# Designing a nanobody against an MxaD family protein

The target is an MxaD family protein from Alphaproteobacteria.

Target sequence: MAQVSRSVALRAAPEAVWSVIGGFQALPGWHPAVESSYREDIDGVEHRRLGLKGGGEIVERSLGGDAHSYGYAIVSGPLPVADYVSTLTVAPAGSGSVVVWTSAFTPAAEGAEAVIAGVYEAGLAALAARF

Starting nanobody, numbered sequentially along the chain: DVQLVESGGGLVQPGGSLRLSCAASGFTFSLSIVGWFRQAPGKEREFIGAIALALELTFYAVSVKGRFTISRDNSKNTLYLQMNSLRPEDTAVYYCAALVLDYDRNKHFSYWGQGTLVTVSS

The two are predicted to dock like this:
Amino acid sequence: MAQVSRSVALRAAPEAVWSVIGGFQALPGWHPAVESSYREDIDGVEHRRLGLKGGGEIVERSLGGDAHSYGYAIVSGPLPVADYVSTLTVAPAGSGSVVVWTSAFTPAAEGAEAVIAGVYEAGLAALAARF
Amino acid sequence: DVQLVESGGGLVQPGGSLRLSCAASGFTFSLSIVGWFRQAPGKEREFIGAIALALELTFYAVSVKGRFTISRDNSKNTLYLQMNSLRPEDTAVYYCAALVLDYDRNKHFSYWGQGTLVTVSS
């Protein structure tokens, strides 16, 4: 079982950051690897079908959330992980915010932790450039 | 059948450069994660870097960041490793590897090349 966590400090208030990243279907608006997101309800549970910039898809199941966090699991996709669960959180930090992106999973291949960390770093860097 | 064939290894002096190639066939290159690993004698295999092609993202191990560059030519299904500022500790057998998703089974399969030897010595 592996864990990955990455964070970035932003000057914007938590509410402003969450307005950009907090929607379960919001990834195309901020993460550079994601082209599209479609909502699907499967057995009464919200899912997102993510279209990726280079082709292919990831399907993820919502695990619910609160005011400034949500959790999700990967159902299918090209990332080298099994039993993947993750949270995305925005918390206050001084006059700004910190965004924390954390997961636990079973690596499906060597280098899986580096791939997941790179996905988080790419998204968080895009947020740093925006805020 | 999936095949990965590395080439370009050899003897190079410290500070020199070398470019490795990995010719890939038998899978959908654009939907895979392809990368490089190395194994020095008596040591465990080490991750060098990879491209997650579906994401258009490239990743590197800290030990090679800034010195090594991974690139690809999708029209030839070929992955490259450009190695600059080589050091004796870069001496190893270098392996190309691919992680391929079987979408129908939602299952990943790993494939490895036979390796190419890089020796960095004065």

All structures and binding effects here are predicted by computation rather than measured.

## CDR2 and the neighboring loops

What does A54S/Y103M/N106D do to the starting design? Binder A54 shares a backbone hydrogen bond with target G54, binder Y103 has no regular partner, and binder N106 grazes target V75, S76 and G77.

Predicted affinity falls sharply, so the start remains the incumbent, the design on which the next round builds. The variant cannot be placed reliably on the target, and no single mutation can be blamed.

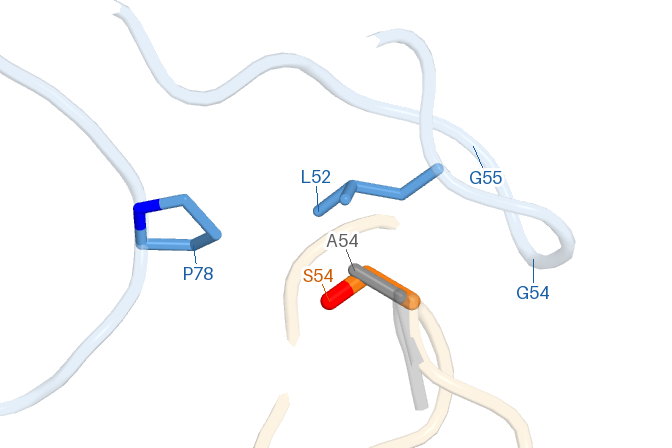
A54S beside target L52, G54, G55 and P78, with the old side chain gray, the new one orange and target residues blue. Each close-up shows one of several predicted models, with close polar atoms joined by dashes; only those that persist from model to model count as bonds in the text.

Binder I33 rests against target P80 and V115, and binder L55 against target A33 and L52. How does I33R/L55V fare?

It ranks far worse, with no dependable binding geometry. Arginine may bring charge into a nonpolar patch, while valine may be too short to replace leucine.

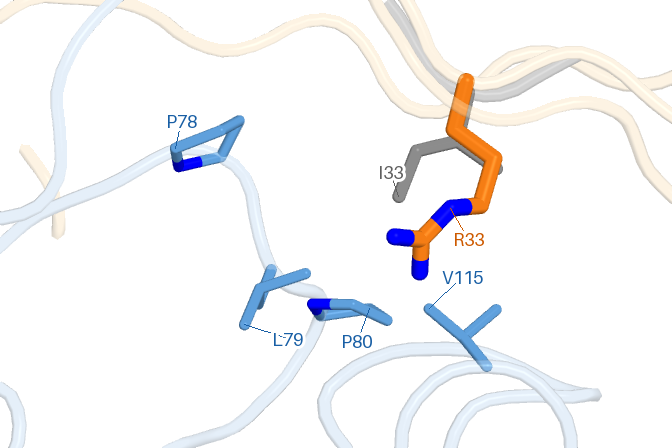
I33R, overlaid on the earlier pose, near target P78, L79, P80 and V115.

What follows from L57S/Y103H, given that binder L57 touches target A33 and A122 while binder Y103 makes no lasting contact?

The predicted effect is strongly negative, and the nanobody's placement becomes uncertain. Small, polar serine plausibly gives up a hydrophobic contact with the alanines, although the histidine could also contribute.

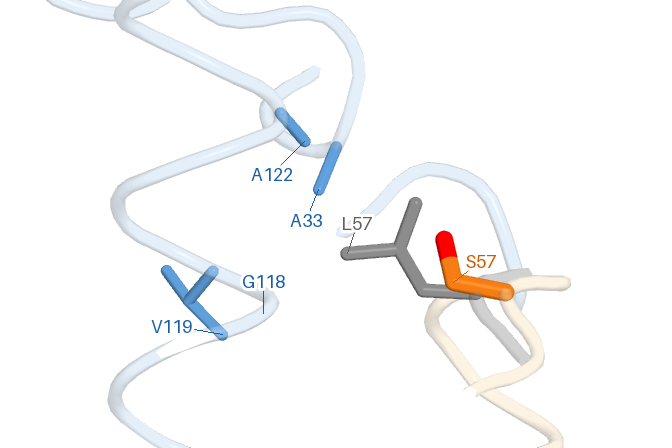
L57S, overlaid on the earlier pose, near target A33, G118, V119 and A122.

Binder A54 bonds to the target G54 backbone, binder E56 lies against target K53 and G54, and binder F59 covers target V115 and G118. What about A54I/E56T/F59Y?

Predicted affinity is much lower, and no clear pose emerges. Branched isoleucine might crowd the backbone bond, or the tyrosine hydroxyl might fit poorly against the target helix.

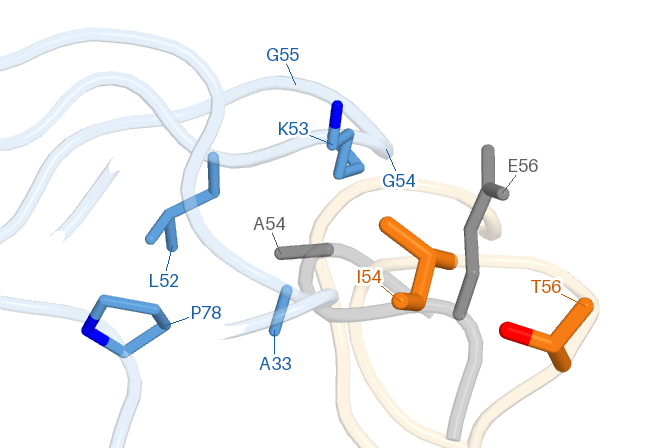
A54I/E56T, overlaid on the earlier pose, near target L52, K53, G54 and G55.

How does L31V/L55A/L57T compare? Binder L31 only brushes target G55, G56 and P78, whereas binder L55 and L57 share target A33 and reach target L52 and A122, respectively.

The modelled interaction gets far weaker, leaving the arrangement of the complex unresolved. Shortening these leucines probably removes useful hydrophobic surface.

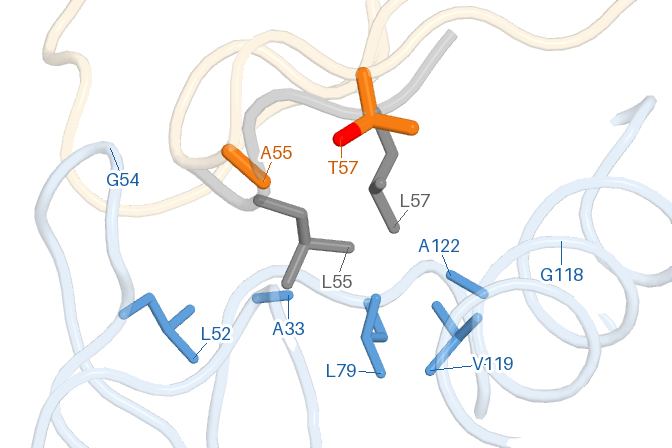
L55A/L57T, overlaid on the earlier pose, near target A33, L52, V119 and A122.

A54L/F59L changes the backbone partner of target G54 and the ring over target V115 and G118. What happens?

This round ranks far worse too, and the start is kept. With no trustworthy pose, crowding at binder position 54 and loss of the flat ring are only possible explanations.

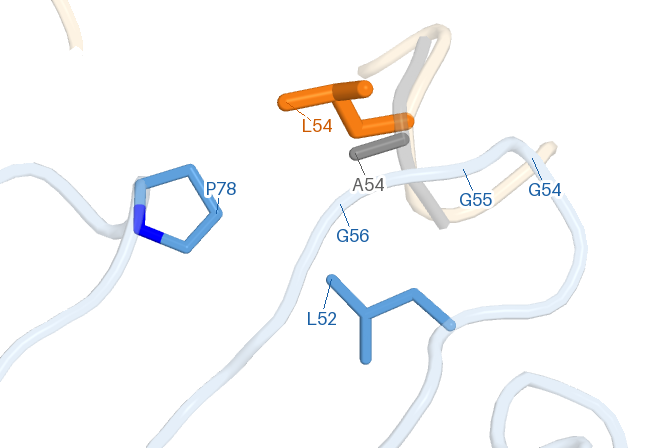
A54L near target L52, G54, G55, G56 and P78.

## CDR3 and the surrounding contacts

Binder L101 skims target G77 and P78, and binder S110 just reaches target A109. What is the effect of L101Y/S110Q?

Predicted affinity rises greatly, and this variant becomes the incumbent. Binder Y101 lies along target S76, G77 and P78 and hydrogen-bonds to the G77 backbone. Binder Q110 meets target A109 and E110, bonding to the latter's backbone. Elsewhere, binder Y103 gains a bond to the target E57 backbone, and binder H108 adds contact with target L79 and P80. Longer side chains with polar tips appear to suit these exposed loops, though the credit cannot be divided.

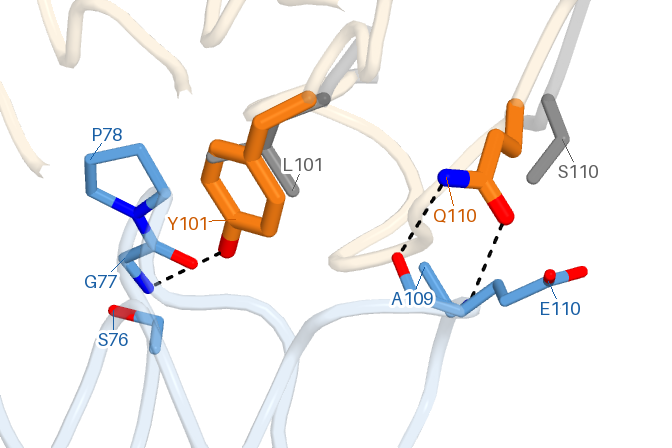
L101Y/S110Q beside target S76, G77, P78, A109 and E110.

In the incumbent, binder I33 touches target V115, and binder F59 touches target V115 and G118. Where does I33P/F59I rank?

It ranks worse and is dropped. Binder I59 keeps the same partners, but P33 merely grazes target P78. Binder L53 gains target L79, while binder L57 loses target A33 and A122 and binder L99 loses target A109, suggesting a shift in how the nanobody sits.

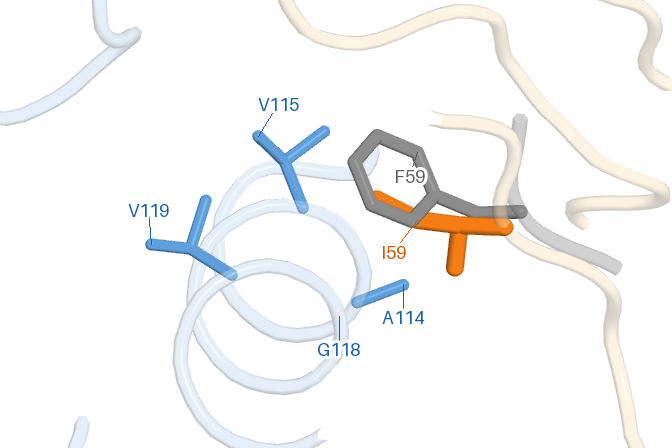
F59I against target A114, V115, G118 and V119.

Binder N106 bonds to the target V75 backbone and touches S76, while binder Q110 holds target A109 and E110. What does N106Y/Q110L do?

The predicted effect is large and negative. Binder Y106 still touches target S76, but L110 has no stable partner, and both backbone bonds disappear, as does the bond from binder H108 to target G77. The amides probably supply polar contacts that these replacements cannot reproduce.

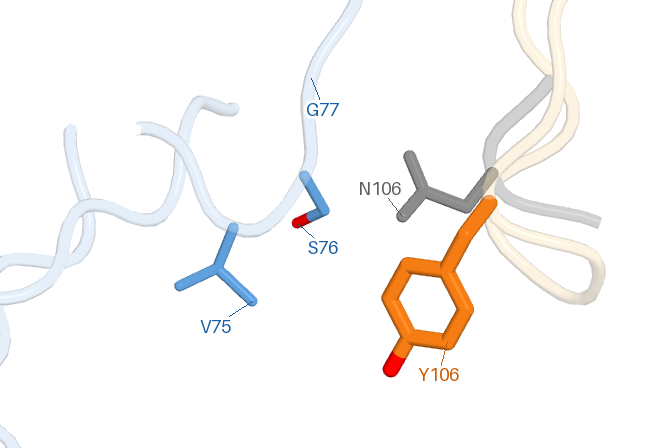
N106Y beside target V75, S76 and G77.

How does E56T/N106H fare, with binder E56 lying against target K53 and G54, and binder N106 engaging target V75 and S76?

Predicted affinity is lower, so the incumbent stays. Binder T56 retains only target K53, and binder H106 brushes target V75 and S76 without the hydrogen bond. Histidine can form such bonds, but its geometry may be unsuitable here.

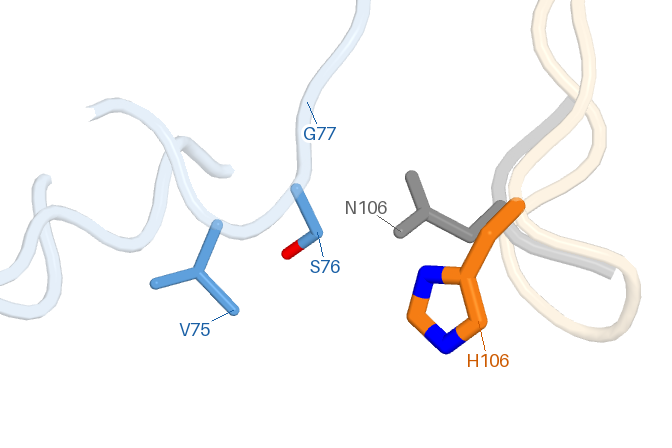
N106H beside target V75, S76 and G77.

Binder L57 contacts target A33, V119 and A122. Binder H108 bonds to the backbone of target G77, P78 and L79 and touches L79, P80 and A108. What comes of L57F/H108Y?

The modelled interaction gets much weaker. Binder F57 now meets target G118 and A122. Binder Y108 lies along target P78 to P80 but bonds only to P78, and binder Y101 loses target S76. The larger rings may fit these sites poorly.

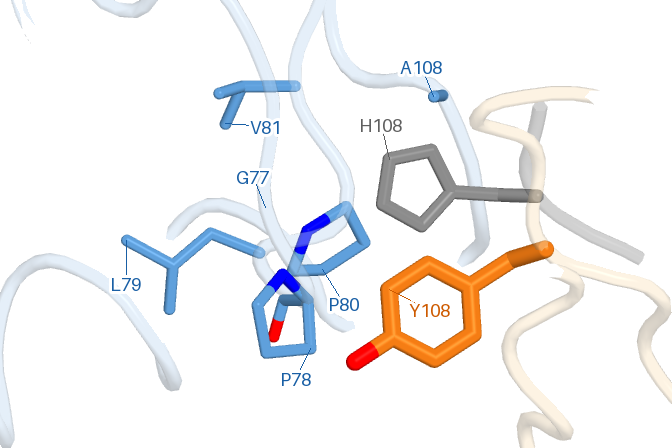
H108Y among target G77, P78, L79, P80 and A108.

What is expected of S30D/Y101H? Binder S30 lightly touches target G54, and binder Y101 spans target S76 to P78, bonding to the G77 backbone.

Predicted affinity falls steeply, and the complex has no reliable arrangement. Histidine may lack the reach for tyrosine's bond, but the added negative charge could also matter.

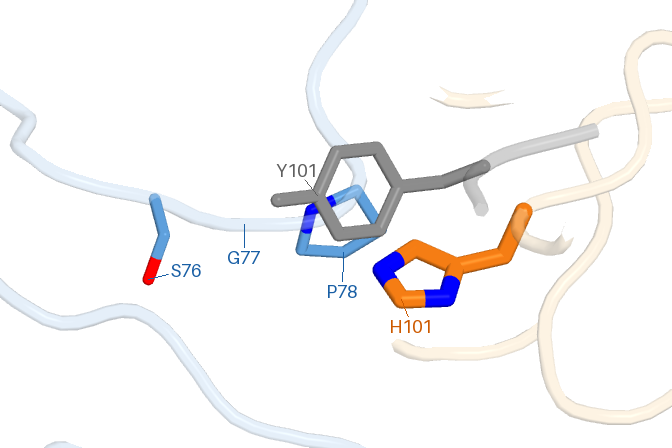
Y101H beside target S76, G77 and P78.

## The target loops around G54 and P78

Binder L53 makes only glancing contact with target G54, to which binder A54 bonds through its backbone. What does L53G/A54G change?

Predicted affinity is higher, and both mutations enter the incumbent. The glancing contact and backbone bond persist, while binder Y103 gains target G56 and binder Y101 loses target S76. These contacts do not clearly explain the gain; less bulk may let CDR2 settle more comfortably.

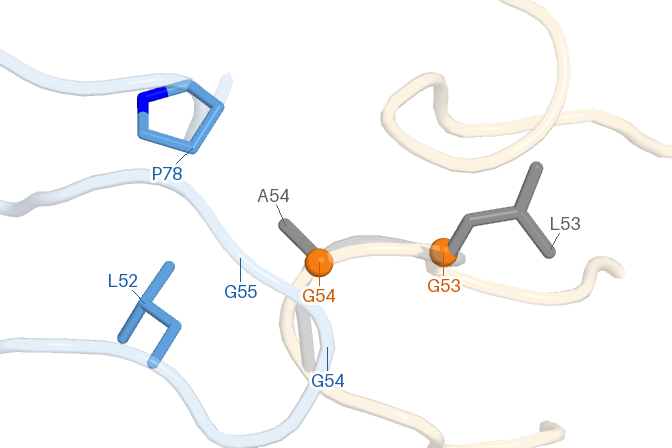
L53G/A54G near target L52, G54, G55 and P78.

Binder Y101 bonds to target G77 and touches P78, while binder H108 bonds to target G77 and L79 and lies along P78 to P80. How does Y101L/H108F rank?

It ranks far worse. Binder F108 preserves the packing without the bonds, L101 loses steady contact, and Y103 leaves target G56 and E57. Together with the earlier rounds at binder position 101, this suggests that tyrosine helps anchor CDR3, although it is never changed alone.

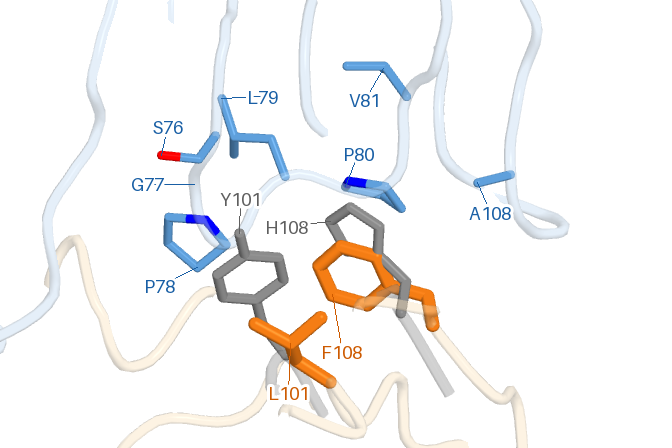
Y101L/H108F along target S76 to V81, with A108 nearby.

What results from G54A/L99V/Y103S? Binder G54 bonds to target G54, binder L99 touches target P80 and A109, and binder Y103 meets target G56 and E57, bonding to the E57 backbone.

The modelled interaction gets stronger, and all three mutations are carried forward. Binder A54 keeps the backbone bond, V99 retains only target A109, and binder S103 has no regular partner. Binder I33 regains target P80, while binder L55 loses target L52. The contacts leave the gain unexplained, but those of binder Y103 appear dispensable.

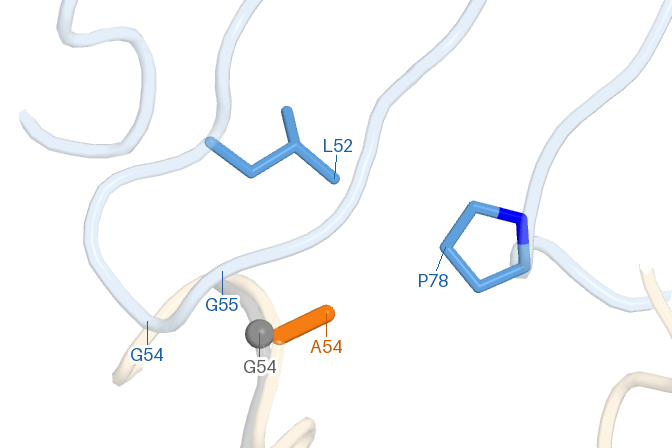
Binder G54A near target L52, G54, G55 and P78.

Binder E56 rests on target K53 and G54. Binder H108 bonds to target G77 and L79 and contacts P78 to P80 and A108. What does E56N/H108I do?

Predicted affinity is about the same, and the incumbent stays. Binder N56 only skims its partners, while I108 keeps the packing without the bonds. Binder L55 regains target L52, but binder L57 and V99 lose target V119 and A109, respectively. Packing may matter more than hydrogen bonding at binder position 108.

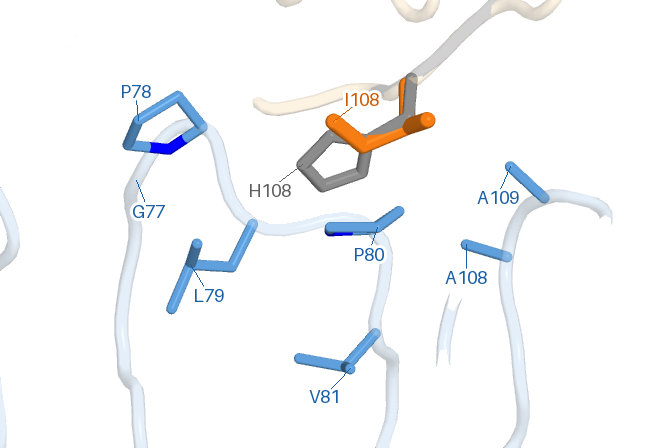
H108I among target G77, P78, L79, P80 and A108.

In CDR1, binder L31 touches target G55, and binder S32 has no consistent partner. How does L31R/S32A compare?

It ranks about level and is not adopted. Binder R31 still touches target G55, and binder A32 remains unengaged, suggesting a tolerant edge of the interface.

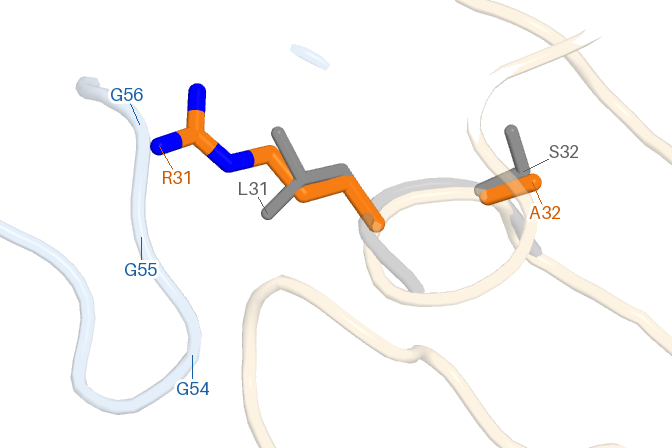
L31R/S32A near target G54, G55 and G56.

Binder V99 touches target A109, while binder H108 bonds to target G77 and L79 and rests against P78 to P80 and A108. What follows from V99L/H108M?

The predicted effect is roughly neutral, leaving the incumbent in place. Binder L99 gains target P80 as binder I33 loses it. Binder M108 covers target P78 to P80 without hydrogen bonds, while binder N106 gains a bond to target G77 and binder L55 meets target L52. Gains and losses may offset each other.

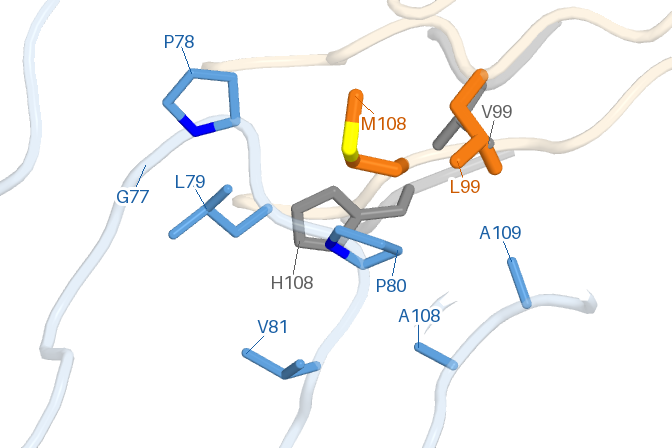
V99L/H108M near target P78, L79, P80, A108 and A109.

## The whole interface

The best design comes from the G54A/L99V/Y103S round. It differs from the start by L53G/L99V/L101Y/Y103S/S110Q and has much higher predicted affinity, with a confidently modelled interface.

Final sequence: DVQLVESGGGLVQPGGSLRLSCAASGFTFSLSIVGWFRQAPGKEREFIGAIAGALELTFYAVSVKGRFTISRDNSKNTLYLQMNSLRPEDTAVYYCAAVVYDSDRNKHFQYWGQGTLVTVSS

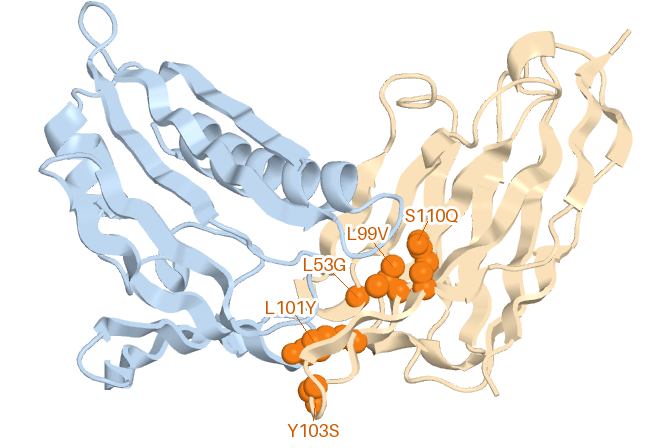
The final complex, with the target pale blue, the binder pale orange and side chains that differ from the start as orange spheres.

The predictions favor CDR3 side chains that hydrogen-bond to exposed target backbone: binder Y101 to target G77, binder N106 to target V75, and binder Q110 to target E110. Binder framework residues F37, R45 and W112 also surround target E110, with the arginine forming a salt bridge. Binder position 108 seems mainly to need a fit against target P78 to P80: histidine, isoleucine and methionine appear in similarly ranked designs, whereas phenylalanine and tyrosine appear only in much poorer ones.

They also favor hydrophobic binder residues I33, L55, L57 and F59 over target A33, L79, P80 and the helix face from V115 to A122, with alanine or glycine at binder position 54 beside the target G54 backbone. Binder positions 53 and 103 can be small, and 31 and 32 appear tolerant.

Because mutations come in groups, each preference is an inference. On that basis, the predictions argue against enlarging binder position 54 beyond alanine, putting charged or small polar residues in the hydrophobic patch, and replacing the hydrogen-bonding side chains at binder positions 101, 106 and 110.